The starting design is a 126-residue nanobody that sits across the strands and neighbouring loops of its target, a cold-shock protein.

Target sequence: MANGTVKFFNQDKGFGFITPDDGGQDVFVHVSAVQGSTPLRDGQKVSYDLGQDRKTGKSKAENVRAI

Starting binder: QVQLVESGGGLVQAGGSLRLSCAVSGRLFDILSMGWFRQAPGKEREFVATIYLEGGITLYADSVKGRFTISRDTAKNMVFLQMNSLKIEDTALYYCAVEALEDGDYSSPDDIIDYWGQGTQVTVSS

Computed backbone of the complex, before any changes:
Amino acid sequence: MANGTVKFFNQDKGFGFITPDDGGQDVFVHVSAVQGSTPLRDGQKVSYDLGQDRKTGKSKAENVRAI
Amino acid sequence: QVQLVESGGGLVQAGGSLRLSCAVSGRLFDILSMGWFRQAPGKEREFVATIYLEGGITLYADSVKGRFTISRDTAKNMVFLQMNSLKIEDTALYYCAVEALEDGDYSSPDDIIDYWGQGTQVTVSS
């Protein structure tokens, strides 16, 4: 469980990035990882889990929730 | 079709530098990212660096952070990897990779399509 702020979210393409509260590299988020029906927007505070993309091994956000 | 052609590999002494280039040609509609992966003999391919076209975001593996820099030339669809302070452990076949989104509605992570180059060898000697 980590907290961050949505840096941007592109609604048309269904992806964006989260800036972690504790620093570190921005984290990729796909729309399919977002809990609930509320769209993410730039500047939205969120909680999330760190996971890995199966294809690339790159970090990505999972279980993303607005807070 | 889509082609990714790497260049710039070679033999270099530890502590030295190399710059890799990748030219992307063919028809790609919605490029998400351009990046570099590497594979040493007997090891799994590992992530090195990526640059996302939206947001100006660059990501690096911990093992190369501070030593490698990824950049792109928007006019020519090229991506570069500047590798400084090279170590013997950086010896690998370096692959250019592109992630692209399928045209239309993007509702699944499986809609991201990966394209790979054939690789360029980097060998770091002591």

All structures and outcomes here are computed predictions, and none has been checked by experiment. Residues are numbered sequentially along each chain, not by an antibody scheme.

The binder's Leu32 in CDR1 and Tyr52, Glu54 and Ile57 in CDR2 cover an aromatic patch made of target Phe8, Phe15, Phe17 and Phe28. CDR3 reaches target Lys13, Lys55 and Lys58, while the framework meets target Gln25, Thr56 and Lys58. Each mutant is made from the best design so far, called the reference, and compared with it.

## Mutant 1: position 112

Q: Ile112 in CDR3 hydrogen-bonds through its backbone to target Lys55. How would binding shift with Ile112 to Glu?

A: It is predicted not to shift appreciably, so the reference stays. Glu112 lies against Lys55 and forms a salt bridge, and contacts around target Lys13 rearrange. The new charge pair may only repay the cost of shedding water.

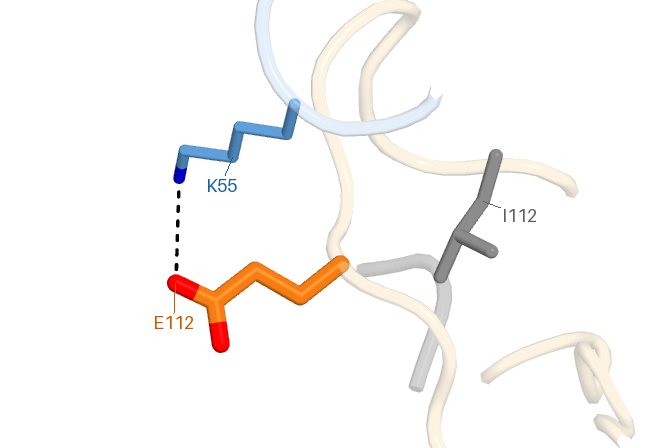
Ile112 to Glu beside target Lys55, with the old side chain gray, the new one orange and the target blue. Dashes in these pictures mark polar contacts in a single prediction; a bond that most other predictions lack is treated as absent in the text.

## Mutant 2: positions 32 and 52

Q: Leu32 in CDR1 touches target Phe15, while Tyr52 in CDR2 rests on target Phe17 and Phe28 and hydrogen-bonds to Lys58. Does Leu32 to Asn with Tyr52 to Glu compromise recognition?

A: Yes, predicted recognition is severely compromised, and the pair is dropped. The binder can no longer be placed reliably. Polar side chains probably cover the aromatic patch poorly, though the two effects cannot be separated.

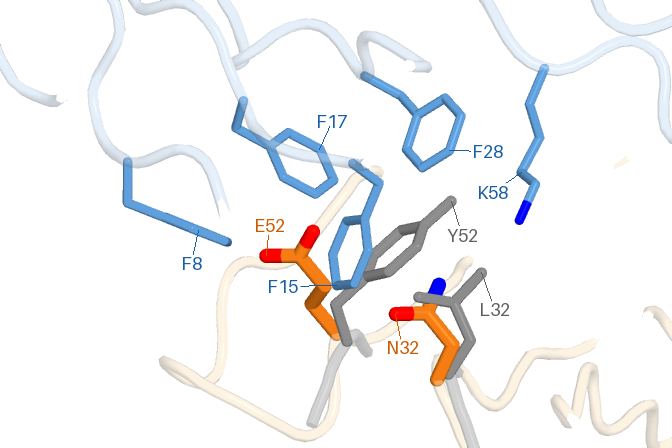
Leu32 to Asn and Tyr52 to Glu, overlaid on the reference pose by target Phe15, Phe17, Phe28 and Lys58.

## Mutant 3: positions 57 and 101

Q: Ile57 in CDR2 lies on target Phe8 and Phe17, and Leu101 in CDR3 on target Lys13. True or false: Ile57 to Ala with Leu101 to Arg would boost affinity.

A: False; predicted affinity falls steeply, and the reference stands. No dependable pose emerges. Alanine may leave the two rings uncovered, and arginine may be repelled by Lys13.

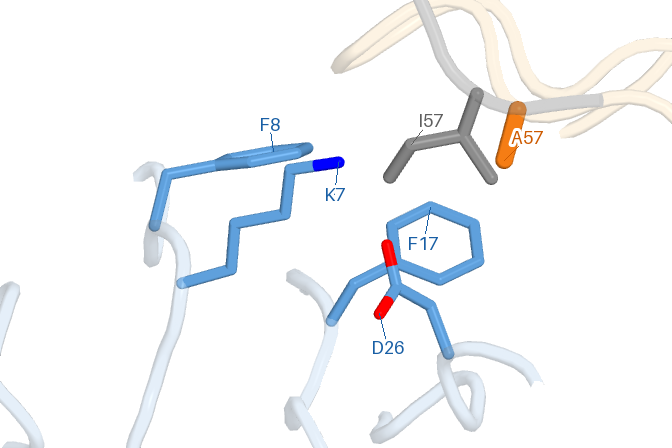
Ile57 to Ala near target Lys7, Phe8, Phe17 and Asp26.

## Mutant 4: position 101

Q: Leu101 in CDR3 leans on target Lys13. Is the Leu101 to Phe mutant a stronger or weaker binder than the reference?

A: Stronger, by prediction, and it becomes the reference. Phe101 settles against target Phe15, and binder Leu32 now also reaches target Phe28. The added ring plausibly extends the binder's cover of the aromatic patch.

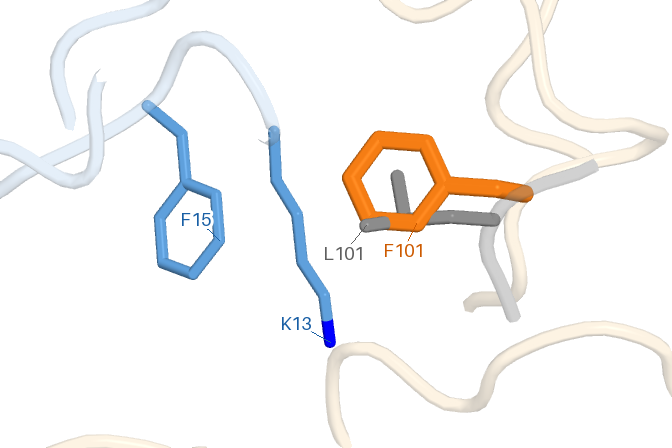
Leu101 to Phe with target Lys13 and Phe15.

## Mutant 5: positions 33 and 54

Q: Ser33 in CDR1 grazes target Lys58. Glu54 in CDR2 contacts target Phe8, Asn10 and Phe15, hydrogen-bonding to Asn10. How would binding shift with Ser33 to Gln and Glu54 to Asn?

A: It is expected to weaken greatly, and neither mutation is kept. The pose is too uncertain to show contacts. Glutamine might crowd Lys58, or the shorter asparagine might fit less well around Asn10.

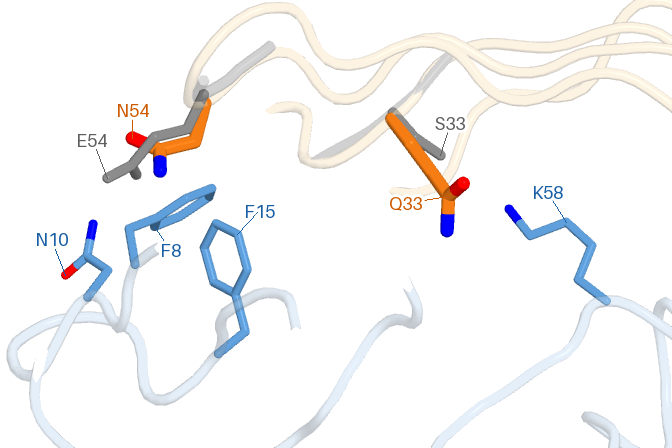
Ser33 to Gln and Glu54 to Asn, overlaid on the reference pose by target Phe8, Asn10, Phe15 and Lys58.

## Mutant 6: positions 59 and 106

Q: Leu59 in CDR2 touches target Gln25. Tyr106 in CDR3 touches target Lys13, and its backbone hydrogen-bonds to target His30. Does Leu59 to Arg with Tyr106 to Lys compromise recognition?

A: Yes, modelled recognition suffers badly, so the reference holds. Yet Arg59 adds hydrogen bonds to target Gln25, Ser59 and the Asp26 backbone, and Lys106 adds one to the target's Asp12 backbone. The contacts do not explain the loss; extra positive charge near a lysine-rich surface might.

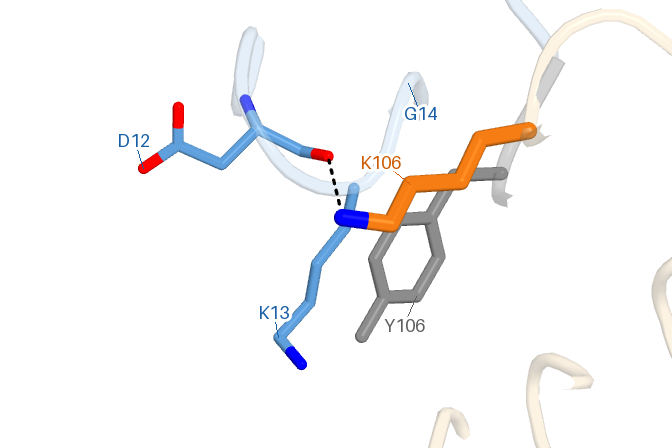
Tyr106 to Lys beside target Asp12, Lys13 and Gly14.

## Mutant 7: position 105

Q: Asp105 in CDR3 has no lasting contact with the target. True or false: Asp105 to Tyr would boost affinity.

A: False; computed affinity stays about level, and Asp105 remains. Tyrosine finds no steady partner either, suggesting that an extra ring is of little use without a surface to rest on.

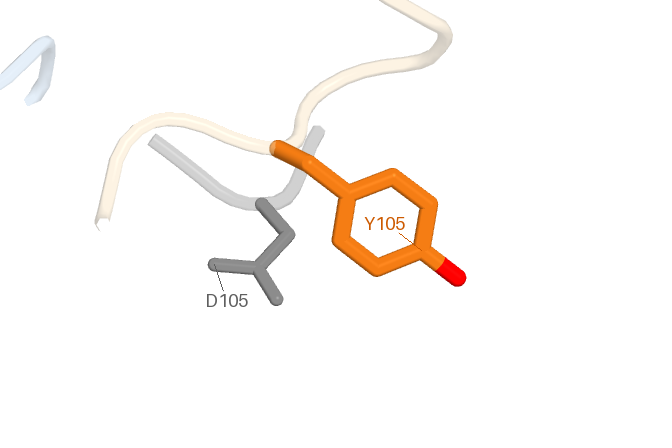
Asp105 to Tyr, with no target residue close enough to draw.

## Mutant 8: position 29

Q: Phe29 in CDR1 does not consistently touch the target. Is the Phe29 to Ser mutant a stronger or weaker binder than the reference?

A: Neither; the two are predicted to be about on par, and the reference is unchanged. Ser29 also stays off the target, so the ring seems dispensable to the interface.

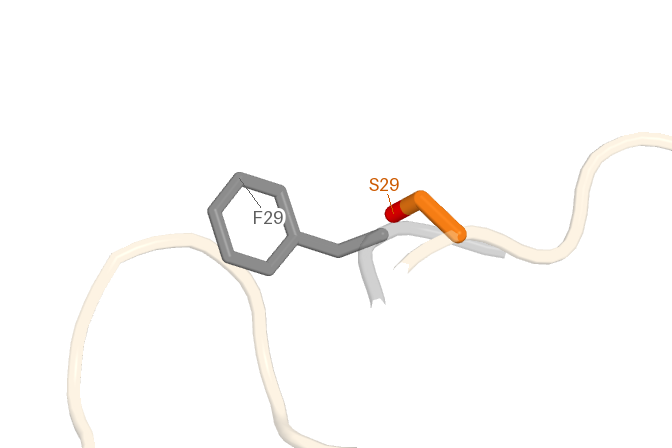
Phe29 to Ser, with no target residue in range.

## Mutant 9: positions 102 and 114

Q: In CDR3, Glu102 has no regular target partner, and Asp114 just brushes target Lys55 and Thr56. How would binding shift with Glu102 to Ala and Asp114 to Val?

A: It is predicted to strengthen, and both mutations join the reference. Val114 nestles against Lys55 and Thr56, the backbone of binder Ile112 regains its hydrogen bond to Lys55, and Ala102 stays clear. Valine may suit the carbon-rich parts of that target loop, although neither mutation is tested alone.

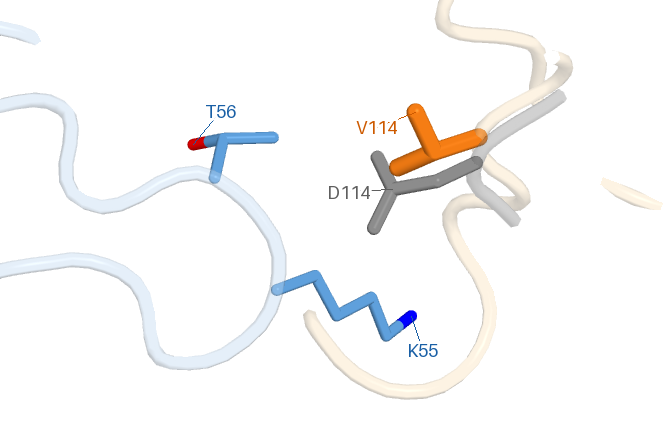
Asp114 to Val beside target Lys55 and Thr56.

## Mutant 10: positions 52 and 110

Q: Tyr52 in CDR2 engages target Phe17, Phe28 and Lys58, while Asp110 in CDR3 skims target Lys55. Does Tyr52 to Val with Asp110 to Gln compromise recognition?

A: Yes, computed recognition is far poorer, and the mutant is set aside. Val52 touches only target Phe8, and Gln110 holds no contact. Binder Leu32, Phe37 and Glu54 also lose target Phe28, Lys58 and Phe15, respectively. Removing tyrosine's ring and hydroxyl probably unsettles the core, though Gln110 may contribute.

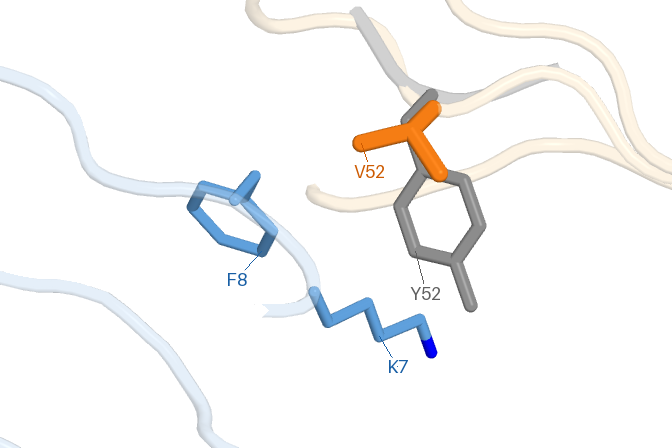
Tyr52 to Val near target Lys7 and Phe8, with the reference overlaid on the mutant's pose.

## Mutant 11: position 100

Q: Ala100 in CDR3 makes no persistent target contact. True or false: Ala100 to Lys would boost affinity.

A: False; predicted affinity hardly moves, and Ala100 stays. Lys100 does not engage the target either, which may be why its charge is tolerated.

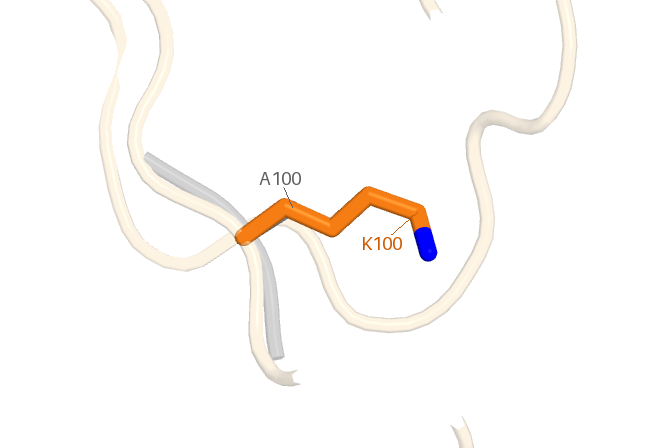
Ala100 to Lys, with no target residue near enough to show.

## Mutant 12: position 54

Q: Glu54 in CDR2 lies against target Phe8, Asn10 and Phe15 and hydrogen-bonds to Asn10. Is the Glu54 to Asp mutant a stronger or weaker binder than the reference?

A: Weaker, as modelled, so Glu54 is retained. Asp54 keeps both rings and the hydrogen bond but no longer packs against Asn10. Since the charge is unchanged, glutamate's extra methylene probably supplies useful reach.

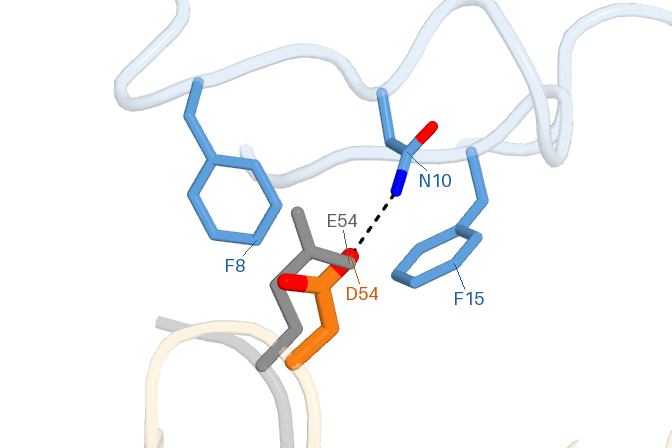
Glu54 to Asp among target Phe8, Asn10 and Phe15.

## Mutant 13: positions 57 and 59

Q: In CDR2, Ile57 covers target Phe8 and Phe17, and Leu59 meets target Gln25. How would binding shift with Ile57 to Trp and Leu59 to Arg?

A: It is expected to weaken sharply, and both are discarded. The binder's position becomes uncertain. Tryptophan may be too bulky here, but Arg59 also appears in the poorly faring mutant 6, so either could be responsible.

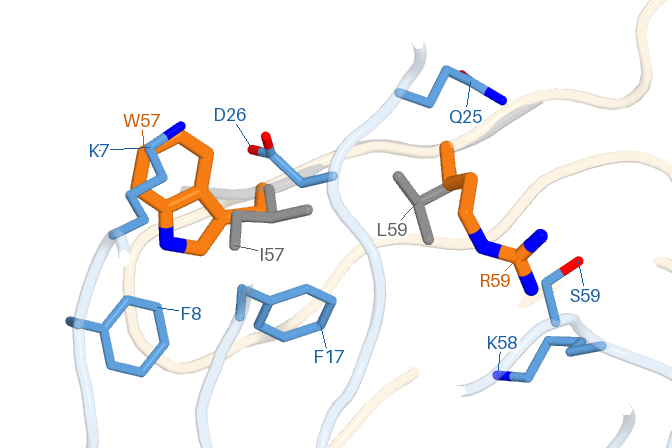
Ile57 to Trp and Leu59 to Arg, overlaid on the reference pose by target Phe8, Phe17, Gln25 and Asp26.

## Mutant 14: positions 57 and 109

Q: Ile57 in CDR2 sits on target Phe8 and Phe17, and Pro109 in CDR3 on target His30. Does Ile57 to Ser with Pro109 to Trp compromise recognition?

A: Yes, predicted recognition drops heavily, and the reference stays. Ser57 keeps Phe17 and hydrogen-bonds to target Lys7 and Asp26, but loses Phe8. Trp109 spreads over target Phe28, His30, Asp53 and Lys60, hydrogen-bonding to Asp53. These gains may fail to repay the loss of isoleucine's nonpolar cover or proline's rigidity.

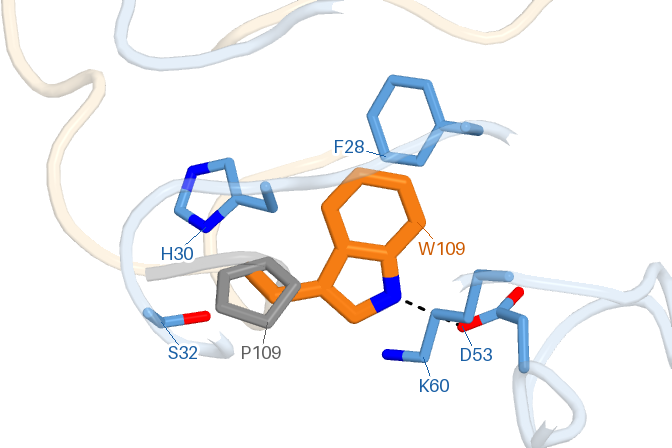
Pro109 to Trp among target Phe28, His30, Ser32, Asp53 and Lys60.

## Mutant 15: positions 29 and 111

Q: Neither Phe29 in CDR1 nor Asp111 in CDR3 keeps contact with the target. True or false: Phe29 to Ser with Asp111 to Gly would boost affinity.

A: True, predicted affinity goes up, making this the reference. Neither new residue engages the target, but binder Pro109 moves from target His30 to Ser32. Phe29 to Ser alone is neutral in an earlier reference, so glycine may be letting CDR3 settle differently, though the contacts give no clear explanation.

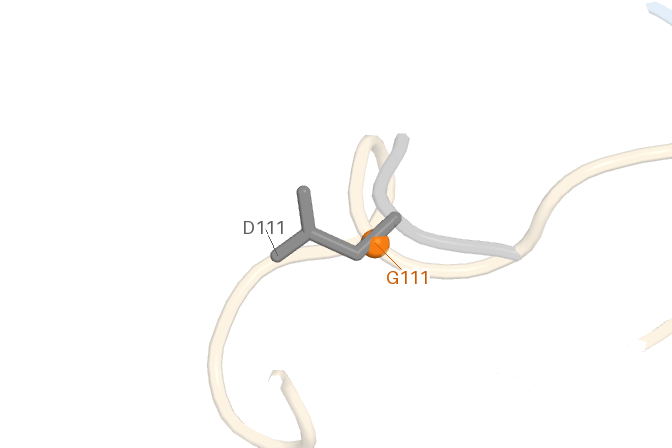
Asp111 to Gly, with no target residue close enough to appear.

## Mutant 16: positions 55 and 59

Q: In CDR2, Gly55 only just reaches target Phe8, and Leu59 rests on target Gln25. Is the mutant with Gly55 to Ile and Leu59 to Asp a stronger or weaker binder than the reference?

A: Weaker, by prediction, and it is not carried forward. Ile55 contacts Phe8, Asp59 keeps Gln25, and binder Ser33 and Thr50 gain hydrogen bonds to target Lys58. However, binder Glu54, Ile57 and Phe101 lose their packing against target Asn10, Phe8 and Lys13, respectively. Ile55 may displace its neighbours, or Asp59 may be repelled by target Asp26.

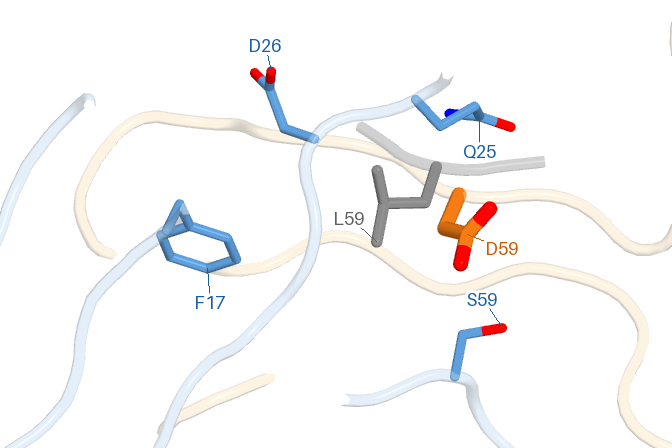
Leu59 to Asp near target Phe17, Gln25, Asp26 and Ser59.

## Mutant 17: positions 52 and 101

Q: Tyr52 in CDR2 meets target Phe17, Phe28 and Lys58, and Phe101 in CDR3 touches target Lys13 and Phe15. How would binding shift with Tyr52 to Asp and Phe101 to Arg?

A: It is computed to weaken drastically, so both rings stay. No trustworthy pose results, probably because charged groups are poor substitutes for rings against the target's phenylalanines.

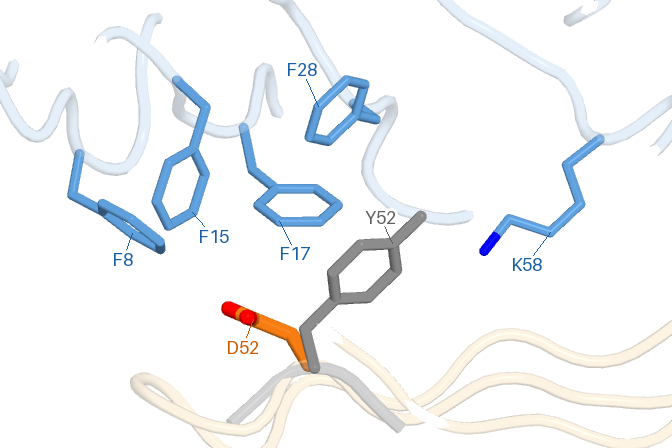
Tyr52 to Asp, overlaid on the reference pose by target Phe17, Phe28 and Lys58.

## Mutant 18: position 101

Q: Phe101 in CDR3 spans target Lys13 and Phe15. Does Phe101 to Leu compromise recognition?

A: Yes, predicted recognition declines, and Phe101 is kept. Leucine touches the same two residues, but CDR3 rearranges: Tyr106 leaves target Lys13 and His30, Pro109 leaves target Ser32, and Asp110 meets His30 while nearing the like-charged target Asp53. In line with mutant 4, the ring seems to fit better, and it may also steady the loop.

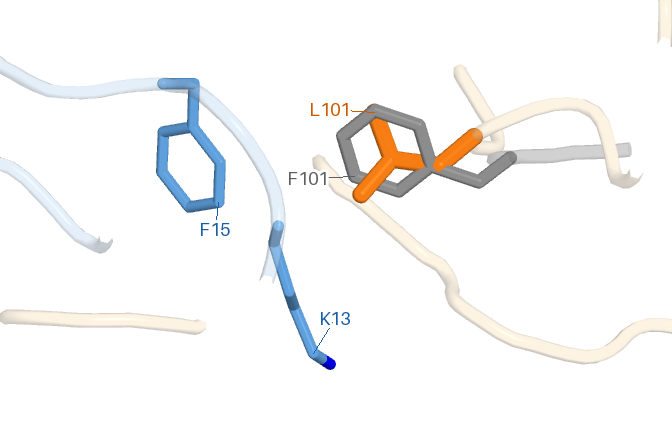
Phe101 to Leu with target Lys13 and Phe15.

## The resulting design

The best design is mutant 15, which carries Phe29 to Ser, Leu101 to Phe, Glu102 to Ala, Asp111 to Gly and Asp114 to Val. It is predicted to bind far better than the start, with a confidently modelled interface.

Final binder: QVQLVESGGGLVQAGGSLRLSCAVSGRLSDILSMGWFRQAPGKEREFVATIYLEGGITLYADSVKGRFTISRDTAKNMVFLQMNSLKIEDTALYYCAVEAFADGDYSSPDGIIVYWGQGTQVTVSS

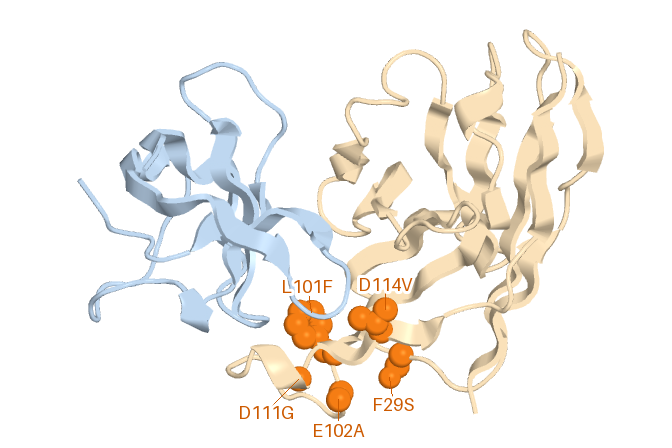
The whole final complex, with the target pale blue, the binder pale orange and side chains that differ from the start as orange spheres.

## What this target wants

The predictions favor nonpolar cover for the target's exposed phenylalanines, supplied by binder Leu32, Tyr52, Ile57 and Phe101, with Tyr52 also hydrogen-bonding to target Lys58. Single mutations support phenylalanine over leucine at 101, and glutamate over aspartate at 54, beside target Asn10. The evidence for positions 32, 52 and 57 comes from paired mutations and is less direct.

Around that core, the favored design meets the target's lysines with acids and nonpolar surfaces. Binder Asp30 and Glu99 form salt bridges with target Lys13 and Lys58, binder Tyr106 lies along Lys13, and binder Val114 rests on target Lys55 and Thr56. Binder Leu59 stays against target Gln25, and glycine at 111 may help CDR3 settle.

The predictions argue against small or charged replacements for the nonpolar core, and suggest caution with extra bulk at binder positions 55 and 57 or positive charge at 59, 101 and 106. Single mutations away from the interface change little, and new hydrogen bonds at the rim do not rescue a mutant that gives up cover of the aromatic patch.